# Mutating a minibinder against RNA polymerase subunit sigma

Target, RNA polymerase subunit sigma from Actinomycetota: MSDVDTPGSGPPGTDDPPGGDDETRFVAMLYREYSRPLLAVVSRLNGGDRQRAEDSVQEVLVRAWRNREKLDPAAPLLPWLVTVARRLVIDEQRARSARPPEIGDERLATLPTGDEVDRLLRSVVVGDALDALSASHREILIETFFRDRTVNQAADVLGIPAGTAKSRVYYALRALRVVLEERGVSS

Starting binder: QSMIKLYRKAALQYLMELIRIAEEIIEEADDDDEEDEEEFEEEFKEEFELFRLVMELIVEEEEEEEQQQ

Modelled complex:
């Protein structure tokens, strides 16, 4: 009974002990590069509960360390970290309640409103990218992505066939990618 | 400034994944299997939420930079 530890649920890492400086540098890099943007992500996801957000960020970074052999430290890690963070917040929300009476605040924080779409359109990065699209591409993205409609619901709102809406989403996303890449390169 | 760059890079990766999923949805529309279409639409929605989240964080960071001016 070493350390009164629970028996490991898997074999102890015979070749996995921390290797010293390399693992310390990876953790330090994760904290230095990602703790602030990740805190902003988690705070938005959990409705502004700072104490929980700080705890969740630490857990996300621990998970990144545990998965370090799958992660390329030279690649942008934020998408992976955000994905893990979102799942942590969702899991915590489910664990706190089977029937949340007023917990819809997190869902309300993710619901699009007309004011939030206007705010996005005024952004230099986001709004200018959307303005570079054709009107039909911008329109379908606003109705689906920024007003949280299914593609079929957006088709109904816009008065177009569902198949047309699906292909338009595809081409609108491709157009948006081109614009965002061009503006990222020239900056 | 560097946070906007991180968010933009994340947004591009989410966008590339959204394009991949949308292409699969279009290809499945030729099939008569509605179960696979519903599963892909759920994956699409999950990735869309992450994309939207980082785009909104870009807006917030721009606003914070304005307040410091």
């Amino acid at each position: 009974m070493s350390d009164v530890d629970t028996p490991g649920s898997g074999p102890p890492g015979t070749d996995d002990p921390p290797g010293g400086d390399d693992e310390t540098r990876f953790v330090a890099m994760l904290y230095r590069e990602y703790s602030r943007p990740l805190l902003a992500v988690v705070s938005r996801l959990n409705g502004g509960d700072r104490q929980r957000a700080e705890d969740s960020v630490q857990e996300v970074l621990v998970r990144a360390w545990r998965n370090r052999e799958k992660l390329d430290p030279a690649a942008p890690l934020l998408p992976w970290l955000v994905t893990v963070a979102r799942r942590l917040v969702i899991d915590e929300q489910r664990a706190r309640s089977a029937r949340p009476p007023e917990i819809g605040d997190e869902r309300l924080a993710t619901l699009p409103t007309g004011d939030e779409v206007d705010r996005l359109l005024r952004s230099v990065v986001v709004g200018d990218a959307l303005d570079a699209l054709s009107a039909s591409h911008r329109e379908i993205l606003i109705e689906t992505f920024f007003r949280d409609r299914t593609v079929n619901q957006a088709a109904d709102v816009l008065g177009i066939p569902a198949g047309t809406a699906k292909s338009r989403v595809y081409y609108a996303l491709r157009a948006l990618r081109v614009v965002l890449e061009e503006r990222g390169v020239s900056s | 400034q560097s946070m906007i760059k991180l968010y933009r890079k994340a947004a591009l990766q989410y966008l590339m994944e959204l394009i991949r999923i949308a292409e699969e949805i279009i290809e499945e529309a030729d099939d008569d299997d509605e179960e696979d279409e519903e599963e892909f639409e759920e994956e699409f929605k999950e990735e869309f939420e992450l994309f939207r989240l980082v785009m909104e964080l870009i807006v917030e960071e721009e606003e914070e930079e304005e307040q410091q001016q």

All structures and binding changes here were computed, not measured.

## Round 1: Q13F+L15D

In the binder's first helix, Gln13 touched target Pro79, and Leu15 lay against target Leu173, Leu176 and Arg177. Given Q13F+L15D, the model expected greatly diminished binding. No reliable complex emerged, plausibly because aspartate put a charge against leucines, though Q13F may have contributed.

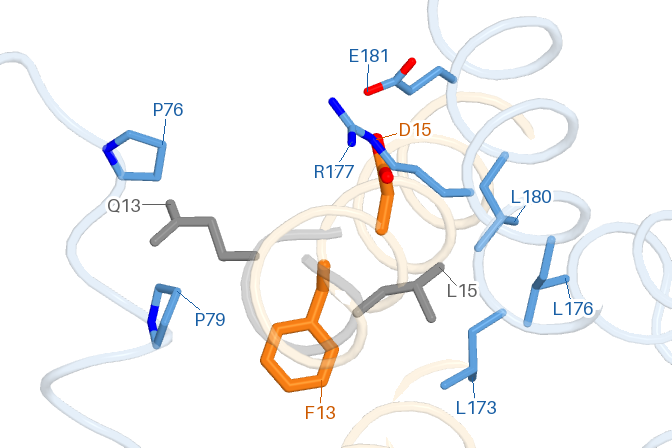
Q13F+L15D on the earlier pose (old side chains gray, new orange), with target Pro79, Leu173, Leu176 and Arg177 in blue. In every panel, a dashed line is a polar contact in that particular model; only those that persist from model to model count as bonds in the text.

## Round 2: A10L+L15F

Binder Ala10 touched target Leu78 and Pro79, while Leu15 faced the target's Leu173 patch. Introducing A10L+L15F brought a steep decline in predicted binding. Leu10 kept its partners, but Phe15 met target Phe145 and Leu176, and the binder shifted, perhaps displaced by the added bulk.

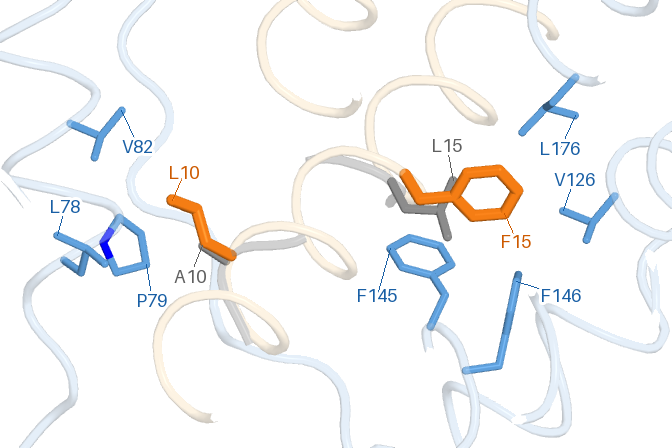
A10L+L15F near target Leu78, Pro79, Phe145 and Leu176, with the old binder superimposed.

## Round 3: K45H+V59S

In the binder's second helix, Lys45 grazed target Asp148, and Val59 nestled among target Arg119, Leu120, Ser123 and Val126. The modelled interface for K45H+V59S was likely worse than the working design's. His45 stayed peripheral, while Ser59 only brushed Ser123, suggesting that lost nonpolar packing was the cost.

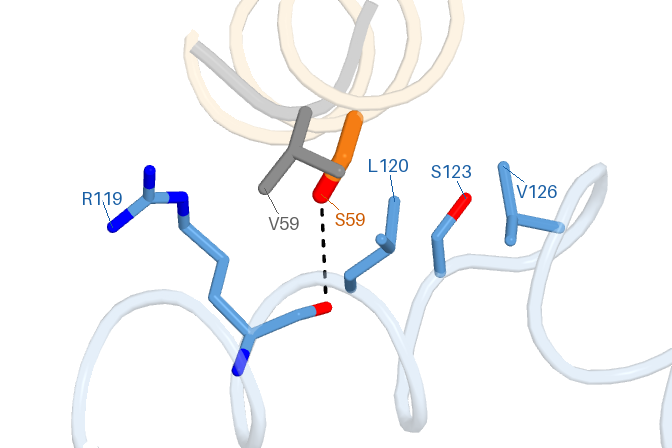
V59S with target Arg119, Leu120, Ser123 and Val126.

## Round 4: Y14V

Binder Tyr14 rested on target Pro79 and Val82, hydrogen-bonding to the proline's backbone. Given Y14V, expected binding was essentially unaltered. Val14 kept only the Pro79 packing, but binder Leu50 reached Val82, possibly compensating.

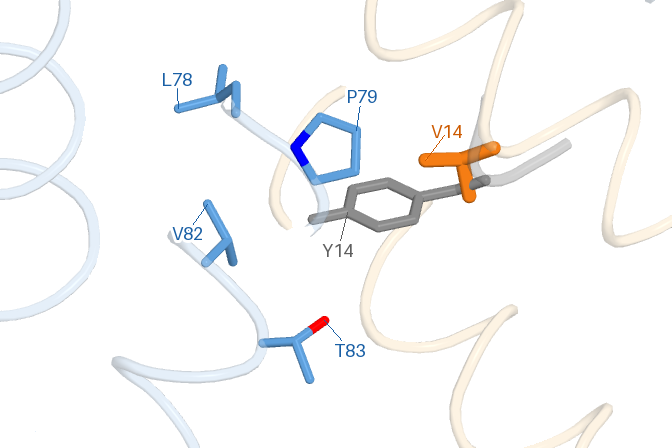
Y14V with target Pro79 and Val82.

## Round 5: L6F+K45E

Binder Leu6 skimmed target Glu33, Tyr34, Pro37 and Leu78, and Lys45 lay near target Asp148. Introducing L6F+K45E lowered predicted binding. Phe6 grazed only Glu33 and Tyr34, and Glu45 had no lasting partner. Repulsion from Asp148 was possible, but such faint contacts explained little.

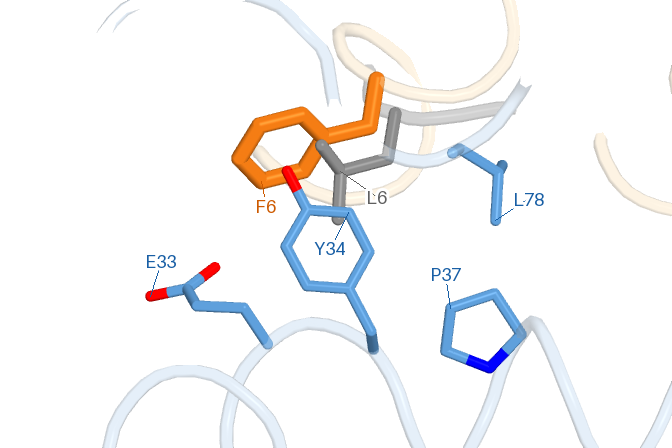
L6F with target Glu33, Tyr34, Pro37 and Leu78.

## Round 6: L53Y+M55Y

Binder Leu53 leaned on target Arg44 and Leu45, and Met55 on target Val126. The computed interface for L53Y+M55Y was likely far worse than the working design's. The binder could not be placed reliably; one or both tyrosines may have been too bulky.

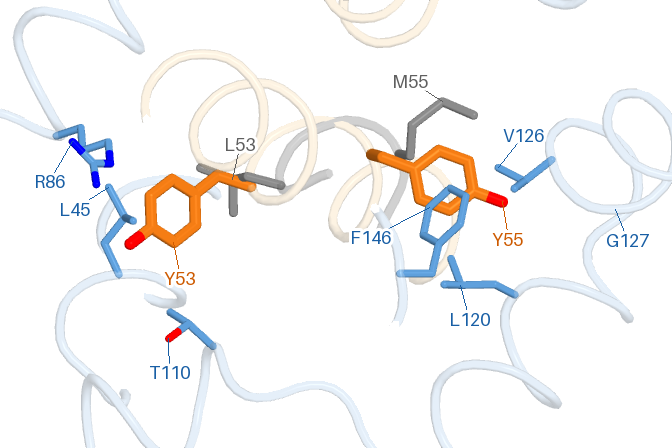
L53Y+M55Y on the earlier pose, near target Leu45, Leu120 and Val126.

## Round 7: Y7Q+E23M

Binder Tyr7 contacted target Pro37 and Leu78, and Glu23 contacted target Tyr170. Given Y7Q+E23M, the model expected diminished binding. In a shifted pose, Met23 spanned target Tyr170, Leu173 and Arg174, while binder Gln7, Met3 and Arg8 lost contacts. Loosening the start of the first helix probably outweighed the gains.

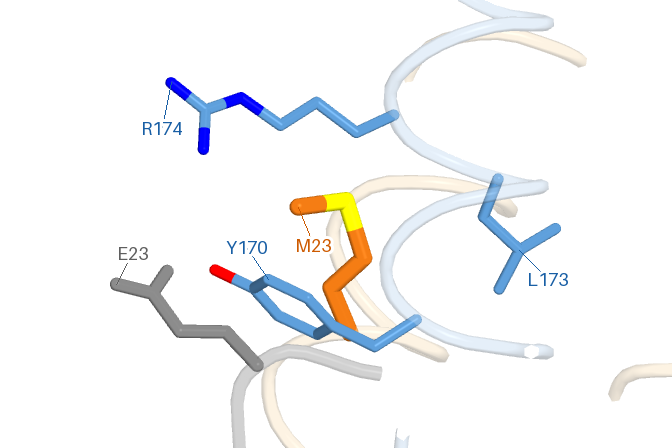
E23M near target Tyr170, Leu173 and Arg174, with the old binder superimposed.

## Round 8: M55I+L57Y

Binder Met55 touched target Val126, and Leu57 sat against target Ala40, Val41 and Arg44. Introducing M55I+L57Y cut predicted binding sharply. Ile55 added target Leu120, Tyr57 moved to target Arg36, Pro37 and Ala40, and the first helix lost contacts. Either new shape could have disturbed the fit in this pose.

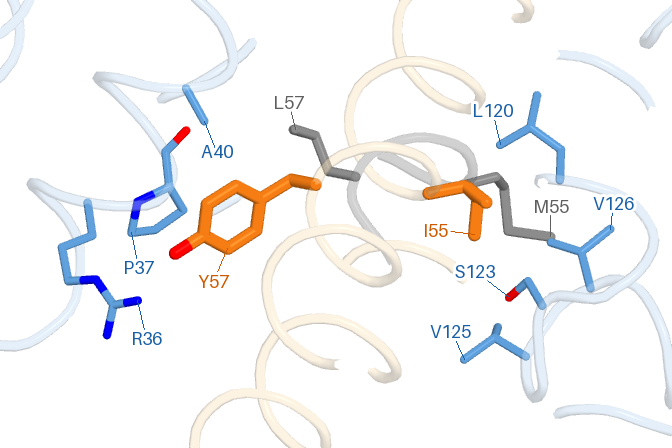
M55I+L57Y with target Arg36, Pro37, Ala40, Leu120 and Val126.

## Round 9: Y7Q

Y7Q alone removed the binder ring that lay on target Pro37 and Leu78. Its predicted interface was likely far worse than the working design's. No dependable pose remained, suggesting that this arrangement relied on Tyr7 and that E23M had cushioned the loss in round 7.

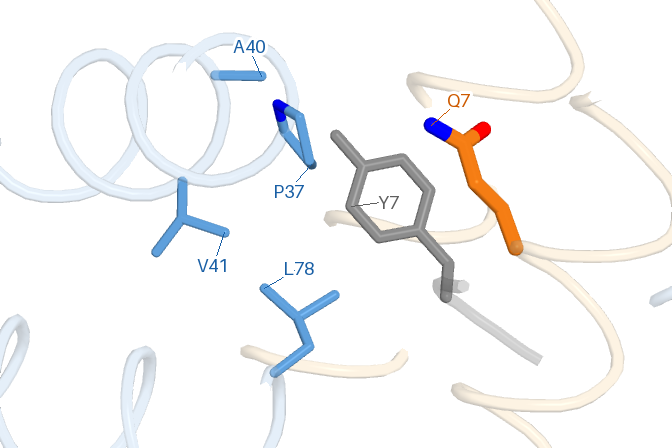
Y7Q on the earlier pose, near target Pro37 and Leu78.

## Round 10: E46D+E56S

Binder Glu46 grazed target Arg86, and Glu56 formed a salt bridge with target Arg44. Given E46D+E56S, expected binding was about the same. Asp46 gained a salt bridge to Arg86, while Ser56 held Arg44 by a hydrogen bond, so gain and loss may have cancelled.

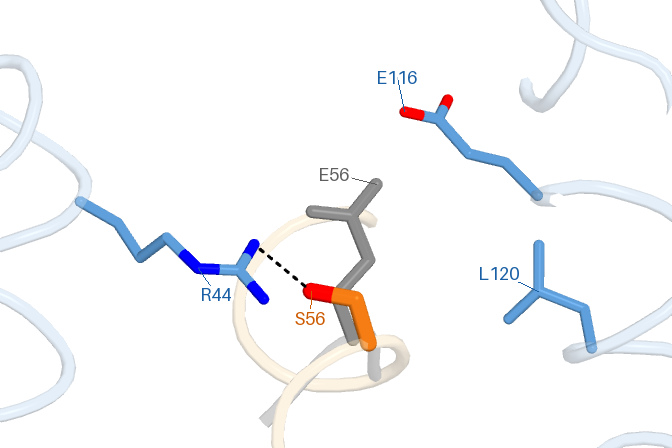
E56S with target Arg44, Glu116 and Leu120.

## Round 11: F51Y

Binder Phe51 pressed against target Phe145 and Leu176. Introducing F51Y, which added only a hydroxyl, weakened predicted binding. Tyr51 made no stable contact and the first helix lost some packing, probably because the polar group suited this greasy patch poorly.

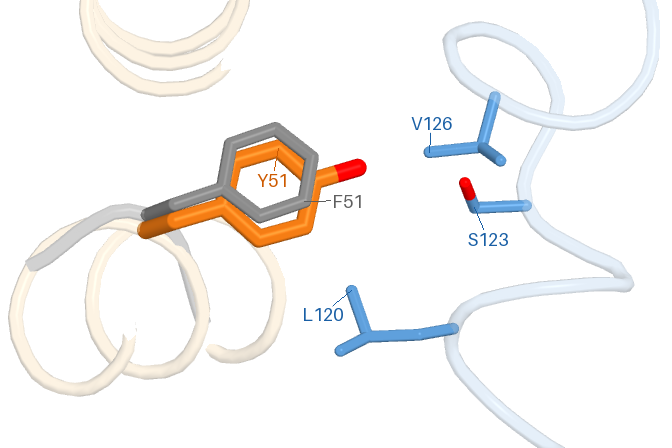
F51Y near target Leu120, Ser123 and Val126, with the old binder superimposed.

## Round 12: I19L+L57D

Binder Ile19 touched target Tyr170, Leu173, Arg174 and Arg177, and Leu57 covered target Ala40, Val41 and Arg44. The modelled interface for I19L+L57D was likely far worse than the working design's. No trustworthy complex formed. A charge beside Ala40 and Val41 seemed the likelier cause, though neither mutation was isolated.

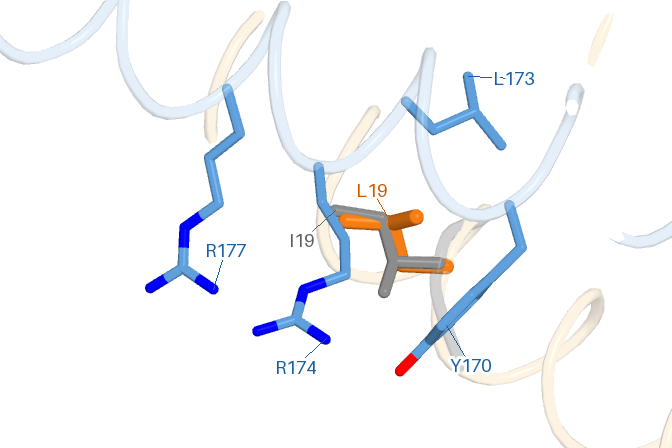
I19L on the earlier pose, near target Tyr170, Leu173, Arg174 and Arg177.

## Round 13: F48K

Binder Phe48 lay on target Thr144 and Phe145. Given F48K, the model expected improved binding, and this variant replaced the starting binder as the working design. Lys48 still touched Phe145, but added a salt bridge to target Asp148 and a hydrogen bond to the backbone of target Arg149. Its long, charge-tipped chain apparently suited this border between nonpolar surface and polar loop. The pose also shifted, bringing binder Met16 onto target Leu180 and Glu181.

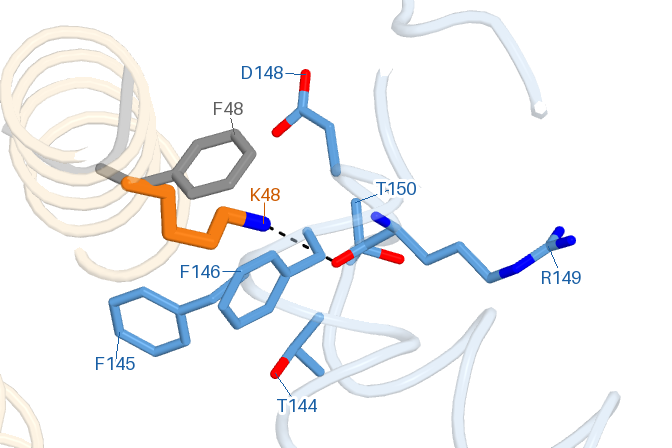
F48K with target Thr144, Phe145, Asp148 and Arg149.

## Round 14: Y14M+I19L

Binder Tyr14 now touched target Pro79 and Val82, and Ile19 touched target Leu173, Leu176 and Arg177. Introducing Y14M+I19L gave no clear shift in predicted binding. Met14 met target Leu78 and Val82, and Leu19 kept Leu176 and Arg177, apparently a comparable nonpolar fit.

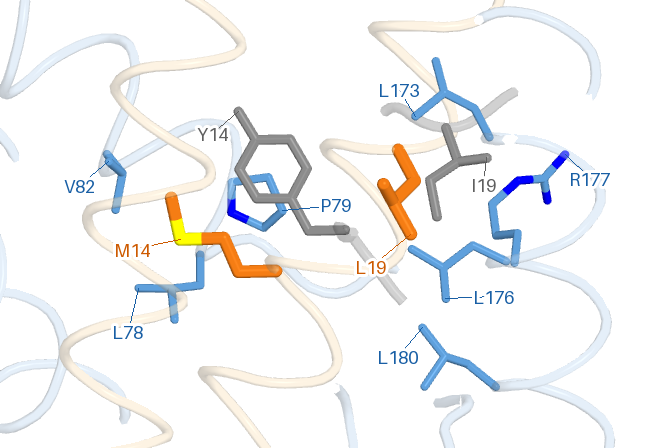
Y14M+I19L with target Leu78, Val82, Leu176 and Arg177.

## Round 15: E37R+E64D

Binder Glu37 and Glu64 formed salt bridges with target Lys166 and Arg36, respectively. The computed interface for E37R+E64D was likely on a par with the working design's. Asp64 kept its bridge while Arg37 lost contact, suggesting that the Lys166 pairing was dispensable.

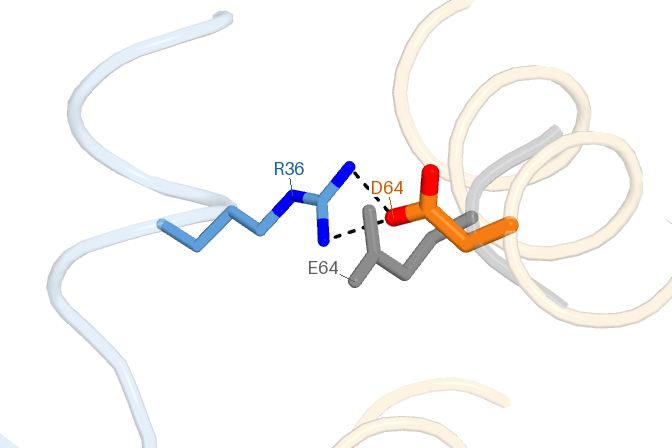
E64D with target Arg36.

## Round 16: E47V+L57Y

Binder Glu47 had no consistent target partner, and Leu57 now touched target Pro37 and Val41. Given E47V+L57Y, expected binding improved, and both mutations joined the working design. Val47 stayed off the target, Tyr57 covered target Arg36, Pro37 and Ala40, and binder Tyr7 gained packing against target Glu33 and Arg36. The ring at 57 may have suited the shifted pose better than that of round 8, but its partner mutation also differed, so neither change earned sole credit.

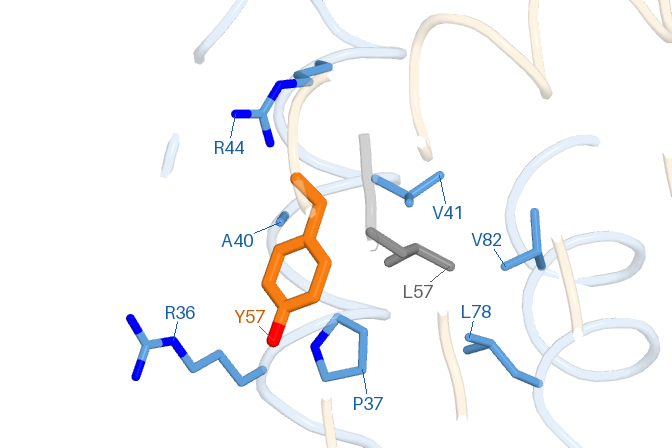
L57Y with target Arg36, Pro37, Ala40 and Val41.

## Round 17: E23M+M55A

Binder Glu23 lay along target Tyr170, Leu173 and Arg174 and paired with Arg177; binder Met55 touched target Leu120 and Val126. Introducing E23M+M55A reduced predicted binding. Met23 kept the packing without the salt bridge, and Ala55 scarcely reached its partners. Either loss could have been responsible.

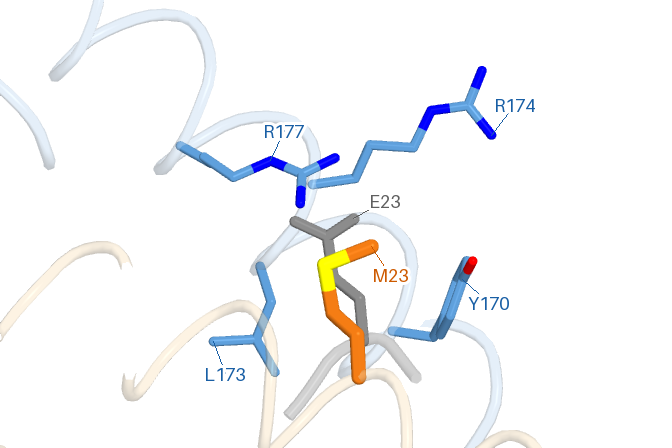
E23M with target Tyr170, Leu173, Arg174 and Arg177.

## Round 18: L6R+Y7Q

Binder Leu6 touched target Glu33, while Tyr7 lay on target Glu33, Arg36 and Pro37 and hydrogen-bonded to the Arg32 backbone. The predicted interface for L6R+Y7Q was likely about equal to the working design's. Arg6 formed a salt bridge with Glu33, and Gln7 bonded to the backbone of target Arg32, Ser35 and Arg36. The altered pose, Arg6 or both may have made glutamine tolerable here.

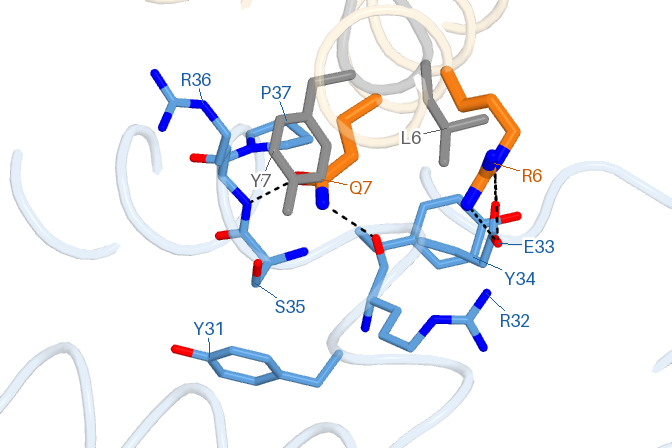
L6R+Y7Q with target Arg32, Glu33, Ser35, Arg36 and Pro37.

## E47V+F48K+L57Y and what the target favored

The best design carried E47V+F48K+L57Y and was predicted, with a confidently modelled interface, to bind far better than the start.

Final binder: QSMIKLYRKAALQYLMELIRIAEEIIEEADDDDEEDEEEFEEEFKEVKELFRLVMEYIVEEEEEEEQQQ

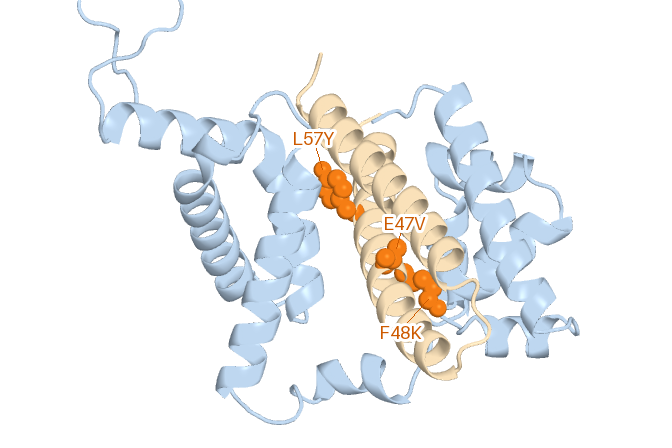
The final complex, with the target pale blue, the binder pale orange and mutated side chains as orange spheres.

On the binder's second helix, the predictions favored lysine at 48, reaching target Asp148, and phenylalanine over tyrosine at 51, against target Phe145. They also favored keeping nonpolar Leu53 beside target Leu45, and Met55 and Val59 around target Leu120. Tyrosine at 57 was favored in the company of Val47 and Lys48.

On the first helix, the favored design placed nonpolar Met16 and Ile19 and acidic Glu23 around target Arg177. Position 7 appeared to need its ring in the original pose, but later accepted glutamine alongside Arg6. Binder positions 14 and 37 tolerated change.

The predictions disfavored variants with aspartate at 15 or 57, extra bulk at 10 and 15 or at 53 and 55, or small side chains at 55 or 59, although all of this evidence came from paired mutations.